# Substitutions in a minibinder against an Aurantimonas ANTAR domain protein

The target is an ANTAR domain-containing protein from Aurantimonas.

Target sequence: MDQIQTQALEAVARASAAGSLLIVRQTAARIATANGISSEEHIDELARIIIGEGGRLGVAMEPGLREAIERLKSEGGGSSVAL

Starting binder sequence: SDDELLERNIRAALLSGKSGFLHAPPDSPYFILVEYDPEENTIFPYRLNKKDLDTIEPASEEDSERIVRIFKKVKKELEQ

Predicted starting complex, target first:
């Protein structure tokens, strides 16, 4: 709980300081596994905490949400914008 | 500002060679997710409900236009 949240915030801070890409789902899963948590719901909650802090600090993030995106595209809800 | 944060997120993603990134605007119920297809030079801007990451929908027209403007700016800067 507090320990896991602290670990998440520290991971984001390290990525921020290094200017590196934060791989959100891998980071959440690593922290969860290190603390004996395998629940997908808890991993999703941890991912949300990581995304929130990363956004606050302006850290580049790879979301790992490909399945949700593919679901949206298959339902005809996706859109694209040419640069 | 949010524009400055978005610019940092876009720059970091492009420098990392990744085709997607998230942006977490403050005081918004949504995260912004952008997928980039470099072969088609096309982006796919989405928004994600912060309370339910399975709820993904297209980003608003306003957000999409802002993302395009800043994305173009950053790409031009990096090509110099």

All structures and binding outcomes here are computed predictions, not laboratory measurements.

## Step 1: F to H at position 31, P to E at position 58

Binder F31, on strand 2, packs against target I51, and binder loop residue P58 grazes target G77 and S79. Changing both has essentially no effect on predicted binding. H31 still meets target I51, and E58 hydrogen bonds to the backbone of target G78, without evident net benefit. The starting design remains the current lead.

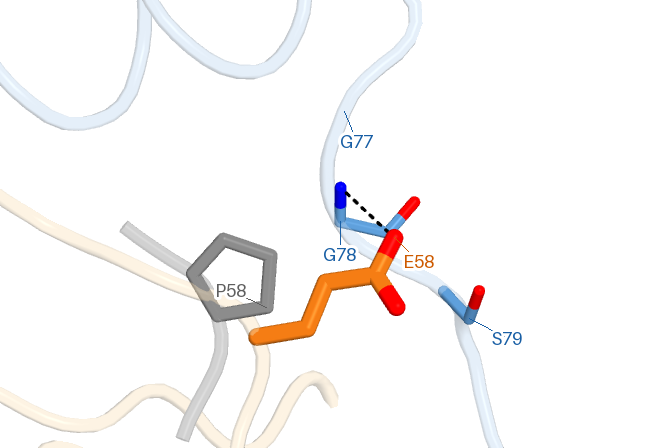
P to E at position 58 beside target G77, G78 and S79, with the old side chain gray, the new one orange and target residues blue. Throughout, dashed lines are the polar contacts of just the one model drawn; only those that persist from model to model count as bonds in the text.

## Step 2: N to K at position 41

Binder N41, on strand 3, rests against target L83 and shares a backbone hydrogen bond with it. Compared with the current lead, lysine produces tighter predicted binding and is carried forward. K41 keeps only the hydrogen bond. Elsewhere, binder K18 gains target I23 and binder F31 gains target G55 and M61, while binder L33 loses target P63. The benefit may reflect a small shift in pose.

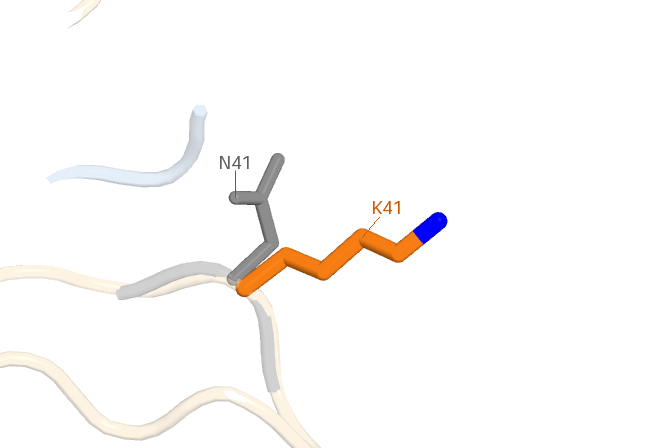
N to K at position 41, with the old binder overlaid on the new pose and no target residue close enough to draw.

## Step 3: L to Q at position 5, G to I at position 20

Binder L5, in helix 1, brushes target G58, and binder G20, on strand 1, lies just within reach of target M61 and E62. The variant is likely a poorer binder than the current lead and is dropped. It has no reliable modelled pose, so contacts cannot explain the loss.

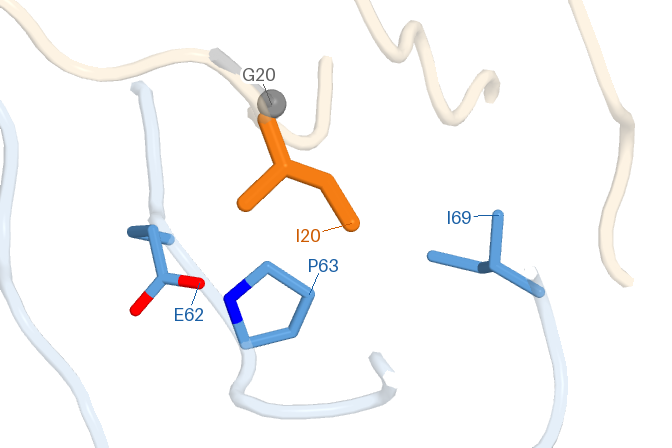
G to I at position 20, overlaid on the earlier pose near target E62, P63 and I69.

## Step 4: L to K at position 15, I to V at position 43

Binder L15, in helix 1, makes no persistent target contact. Binder I43, on strand 3, pairs its backbone with target V81 and packs against target L83. The predicted effect is to reduce binding sharply, and the current lead stands. No dependable pose emerges. Lysine may disturb the binder's own packing, or the shorter valine may support the target's tail less well.

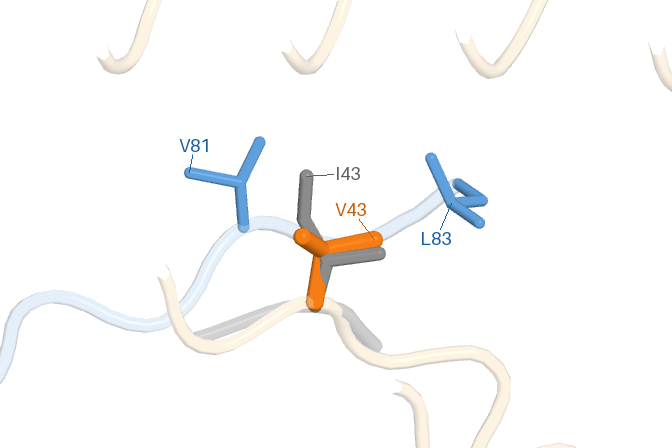
I to V at position 43, overlaid on the earlier pose near target V81 and L83.

## Step 5: F to K at position 31, D to K at position 54

Binder F31 covers target I51, G55 and M61, and binder loop residue D54 forms a salt bridge with target R48. With two lysines, the binder appears in the model to bind far less tightly, and both are discarded. The pose is uncertain, but one lysine would bring charge to a nonpolar patch and the other would probably repel the arginine.

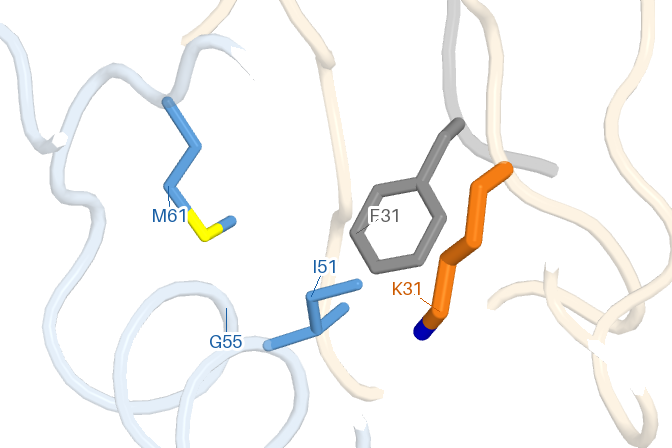
F to K at position 31 with target I51, G55 and M61.

## Step 6: A to Q at position 24, D to N at position 54

Binder loop residue A24 sits against target G55, while binder D54 pairs with target R48. The substitutions weaken predicted binding and are not kept. The model settles on no clear pose. Glutamine may crowd the target helix, and asparagine lacks the charge for a salt bridge.

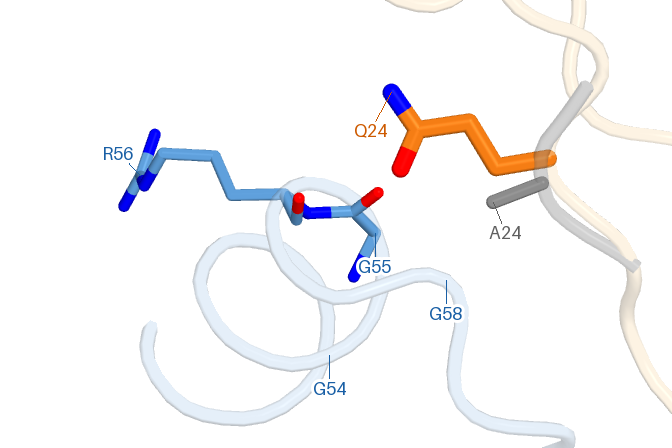
A to Q at position 24, overlaid on the earlier pose near target G54, G55, R56 and G58.

## Step 7: N to H at position 9, Y to A at position 46

Binder N9, in helix 1, touches target A60, and binder Y46, on strand 3, lies against target I69 and L72. The pair produces looser predicted binding than the current lead, which stays. H9 meets target G58 instead, and A46 loses contact, although binder F44 takes over target I69 and L72. Binder S16 and K18 also lose packing around target L21, I23 and E62, which may account for the decline.

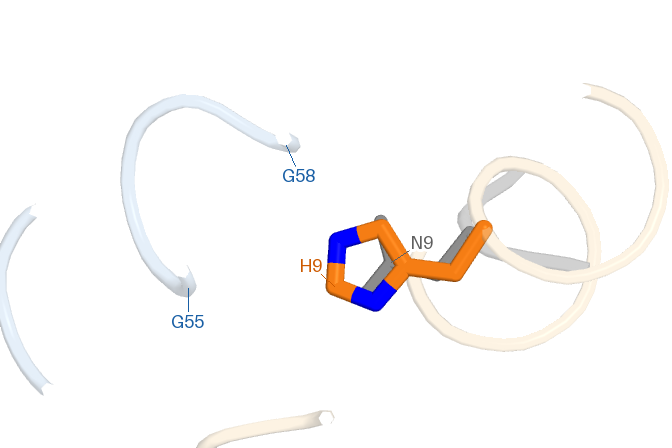
N to H at position 9 near target G55 and G58, with the old binder overlaid on the new pose.

## Step 8: G to I at position 20, K to R at position 72

Binder G20 has only marginal contact with target M61 and E62, and binder K72, in helix 2, leans on target L83. The variant is likely a better binder and becomes the current lead. I20 packs against target E62 and I69, apparently filling space that glycine leaves empty. R72 keeps target L83 and adds a hydrogen bond to the backbone of target A82, while binder N9 gains one to target G58. I20 also appears in the poorer variant of step 3, so it cannot take the credit alone.

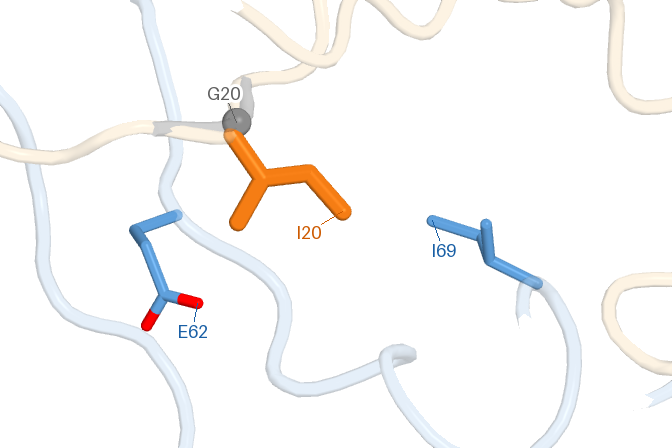
G to I at position 20 with target E62 and I69.

## Step 9: K to Y at position 18, Y to F at position 46

Binder loop residue K18 lies across target L21, I23 and E62, and binder Y46 contacts target I69 and L72. The computed effect is a large drop in binding, so the current lead is unchanged. No trustworthy pose shows whether the bulky ring at 18 or the missing hydroxyl at 46 matters more.

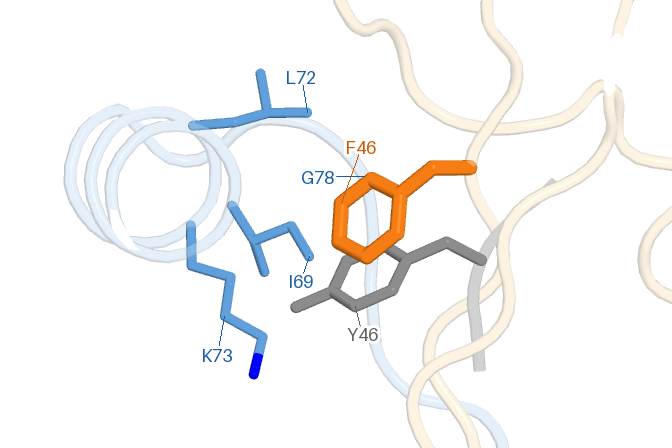
Y to F at position 46 with target I69, L72, K73 and G78.

## Step 10: I to E at position 56, R to K at position 72

Binder loop residue I56 nestles among target L65, A68 and L72. Binder R72 engages target A82 and L83. With these substitutions, the binder is predicted to hold the target much less tightly, and neither is retained. E56 touches only target L72, K72 loses the hydrogen bond to target A82, and binder L33, Y46 and L53 shed contacts. A carboxylate probably suits this hydrophobic helix face poorly.

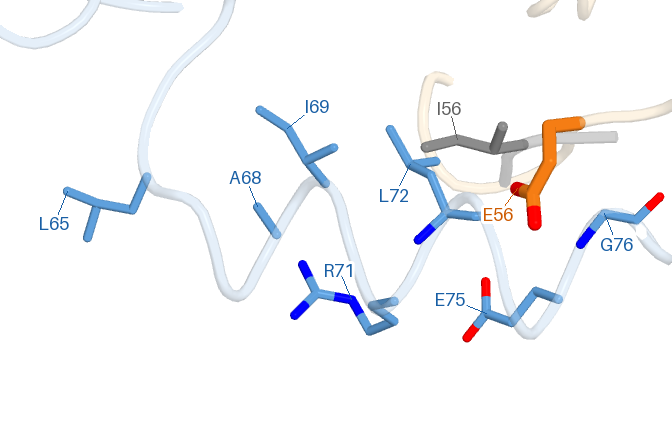
I to E at position 56 with target L65, A68, I69, R71, L72, E75 and G76.

## Step 11: L to I at position 22, F to L at position 71

Binder L22, on strand 1, pairs its backbone with target M61 and packs against target M61 and P63. Binder F71, in helix 2, contacts target L83. The substitutions greatly weaken predicted binding and are set aside. Both new residues keep those partners, though binder D54 loses its salt bridge with target R48. The contacts do not readily explain so large a loss.

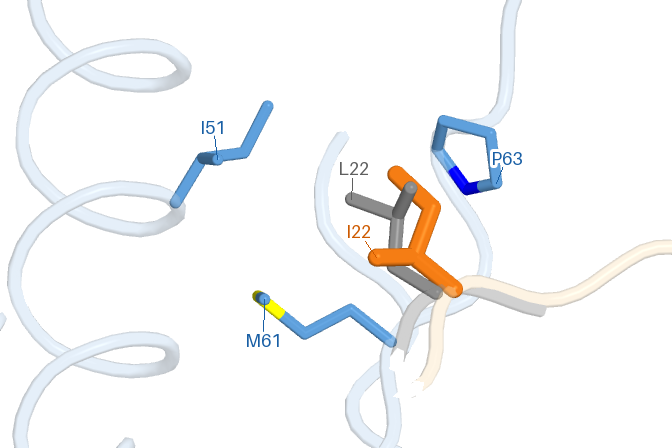
L to I at position 22 with target I51, M61 and P63.

## Step 12: N to R at position 9, R to V at position 72

Binder N9 hydrogen bonds to the backbone of target G58 and touches target A60. Binder R72 bonds to the backbone of target A82 and touches target L83. The pair produces much looser predicted binding, leaving the current lead in place. The pose is unresolved, but arginine may be too long for position 9, and valine cannot donate a side-chain hydrogen bond.

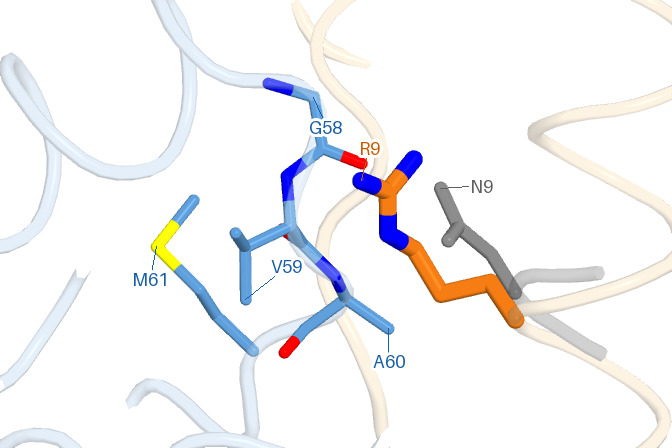
N to R at position 9, overlaid on the earlier pose near target G58, V59, A60 and M61.

## Step 13: S to L at position 16, L to Q at position 22

Binder S16, in helix 1, rests on target L21, and binder L22 meets target M61 and P63. The variant is likely a far poorer binder than the current lead and is dropped. It yields no convincing pose. Leucine could crowd target L21, and glutamine could bury a polar amide among nonpolar groups.

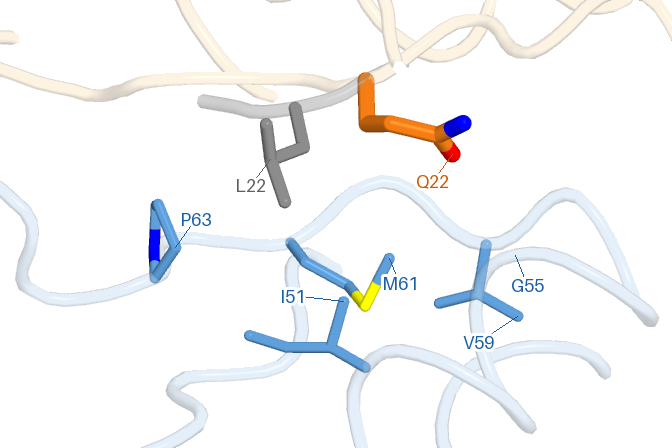
L to Q at position 22, overlaid on the earlier pose near target I51, G55, V59, M61 and P63.

## Step 14: I to V at position 20, Y to F at position 46

Binder I20 contacts target E62 and I69, and binder Y46 contacts target I69 and L72. The expected effect is to reduce binding severely, so neither change is kept. There is no reliable pose to inspect. F46 recurs from step 9, which makes it suspect, but it is never tested alone.

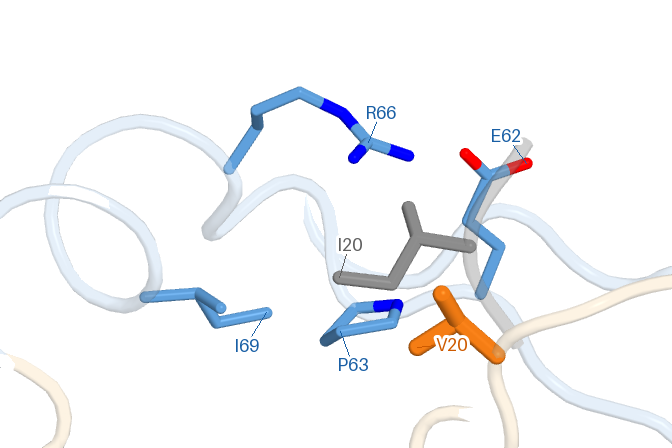
I to V at position 20 with target E62, P63, R66 and I69.

## Step 15: L to I at position 22, L to A at position 48

Binder L22 lies against target M61 and P63, while binder L48, on strand 3, only skims target L65. With this pair, the binder appears in the model to bind far less tightly, and the current lead stands. I22 keeps its partners and adds target I51, but A48 loses contact, and binder N9 and A12 leave the target. Together with step 11, this suggests that isoleucine's branching fits position 22 poorly, although neither step isolates it.

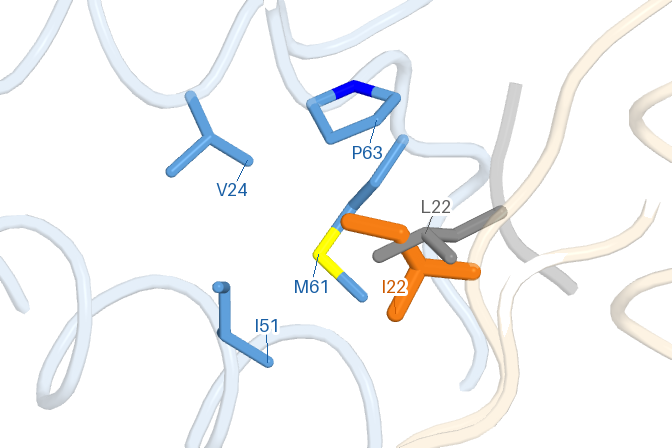
L to I at position 22 with target V24, I51, M61 and P63.

## Step 16: D to E at position 2, K to S at position 41

Binder D2, in helix 1, has no lasting target contact, and binder K41 shares a backbone hydrogen bond with target L83. The substitutions improve predicted binding, and both enter the current lead. E2 stays off the interface and S41 keeps the same bond, so the contacts leave the gain unexplained.

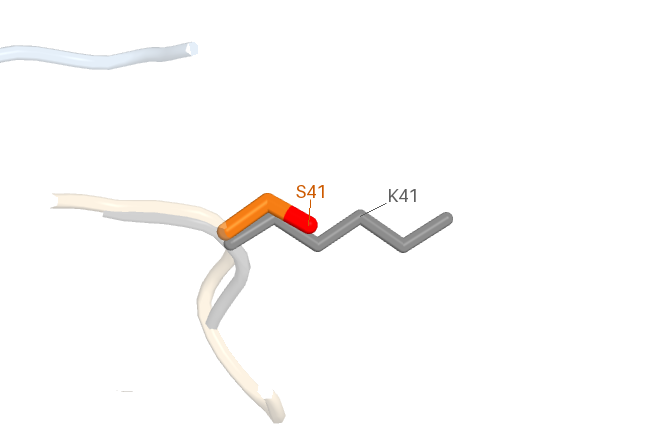
K to S at position 41, with no target residue close enough to draw.

## Step 17: K to E at position 18, S to D at position 19

In the binder's loop after helix 1, K18 touches target L21, I23 and E62, and S19 just reaches target R66. The pair produces tighter predicted binding and is carried forward. E18 keeps the same partners despite sharing the charge of target E62, and D19 forms a salt bridge with target R66. That bridge is a plausible source of the gain, although the substitutions are not tested separately.

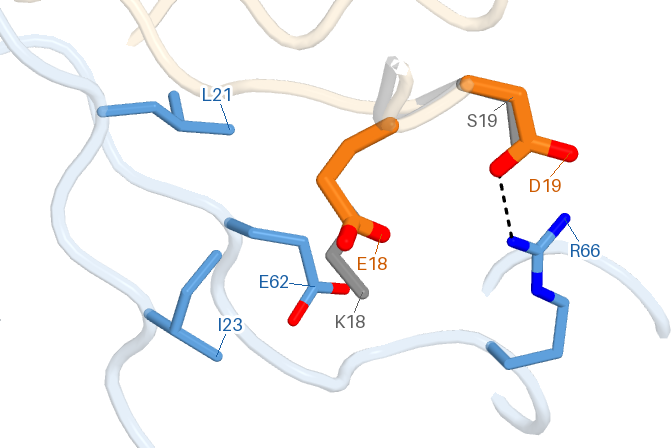
K to E at position 18 and S to D at position 19 with target L21, I23, E62 and R66.

## Step 18: L to Q at position 5, Y to A at position 46

Binder L5 now packs against target G58, and binder Y46 covers target I69 and L72. The variant is likely on par with the current lead, which is retained. Q5 hydrogen bonds to the backbone of target G58. A46 only grazes target L72, but binder F44 again takes over target I69 and L72, perhaps compensating. Both substitutions appear earlier in poorer variants, so their effects seem to depend on context.

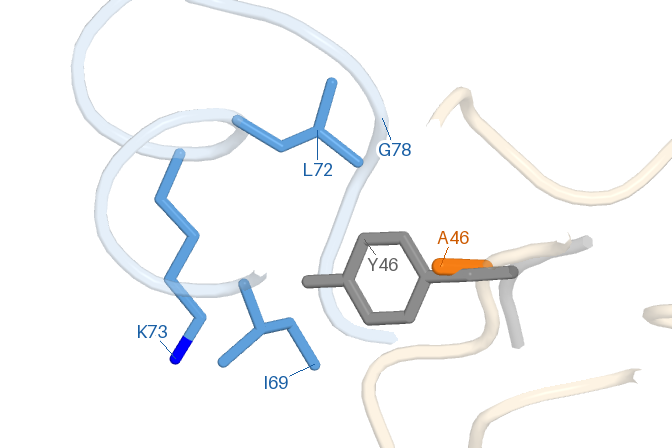
Y to A at position 46 with target I69, L72, K73 and G78.

## Step 19: L to V at position 33, I to V at position 43

Binder L33, on strand 2, packs against target P63 and I69, and binder I43 engages target V81 and L83. The predicted effect is to reduce binding steeply, and the pair is discarded. V33 loses target P63 and merely brushes target L65 and I69, suggesting that it is too short. V43 keeps its contacts, but it also appears in the large loss of step 4 and may contribute.

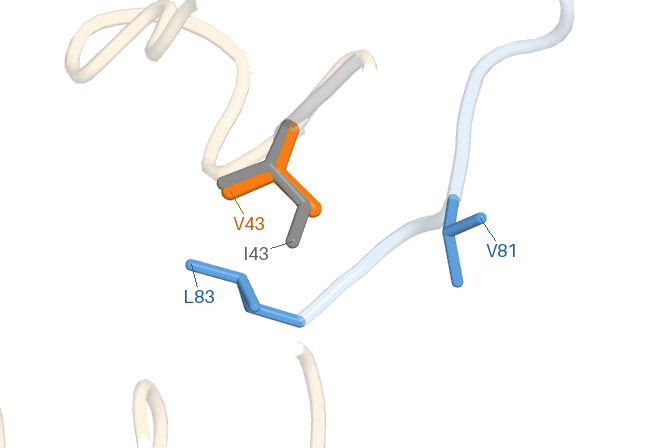
I to V at position 43 with target V81 and L83.

## Final design

The best design comes from step 17 and carries E2, E18, D19, I20, S41 and R72. It is predicted to bind far better than the starting design, with a confidently modelled interface.

Final binder sequence: SEDELLERNIRAALLSGEDIFLHAPPDSPYFILVEYDPEESTIFPYRLNKKDLDTIEPASEEDSERIVRIFRKVKKELEQ

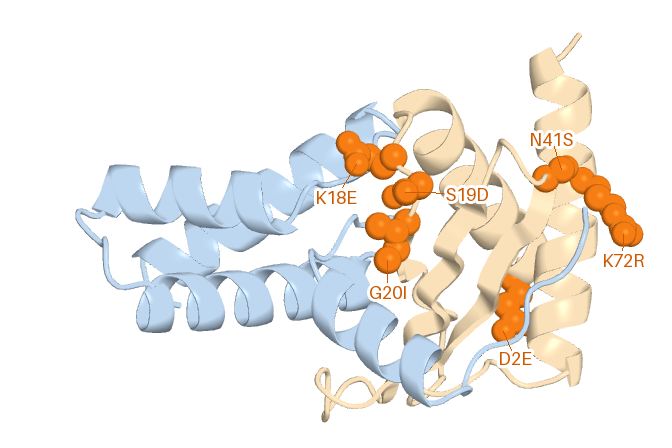
The final complex, with the target pale blue, the binder pale orange and side chains that differ from the start as orange spheres.

## What the predictions favor against this target

The modelled interface rests on backbone pairing of binder L22 with target M61, and of binder S41 and I43 with target L83 and V81. Around these anchors, the predictions favor well-fitting nonpolar side chains. Binder F31 covers target I51 and M61, while binder I20, L22, L33 and I56 cover the surface from target P63 to L72. Binder Y36, I43 and F71 surround target L83.

At the edges, the favored designs place binder D19 and D54 opposite target R66 and R48, and use binder N9 and R72 to hydrogen bond to exposed target backbone. Position 41 accepts varied polar residues, and binder Y46 can give way to alanine in at least one context.

Most substitutions are tested in pairs, so individual cautions are inferences. The predictions argue against charge at binder positions 31 and 56, loss of the acid at 54, and larger residues at 9, 16 and 24. Even conservative changes warrant care: isoleucine at 22, valine at 20, 33 or 43, and phenylalanine at 46 occur only in variants with much weaker predicted binding.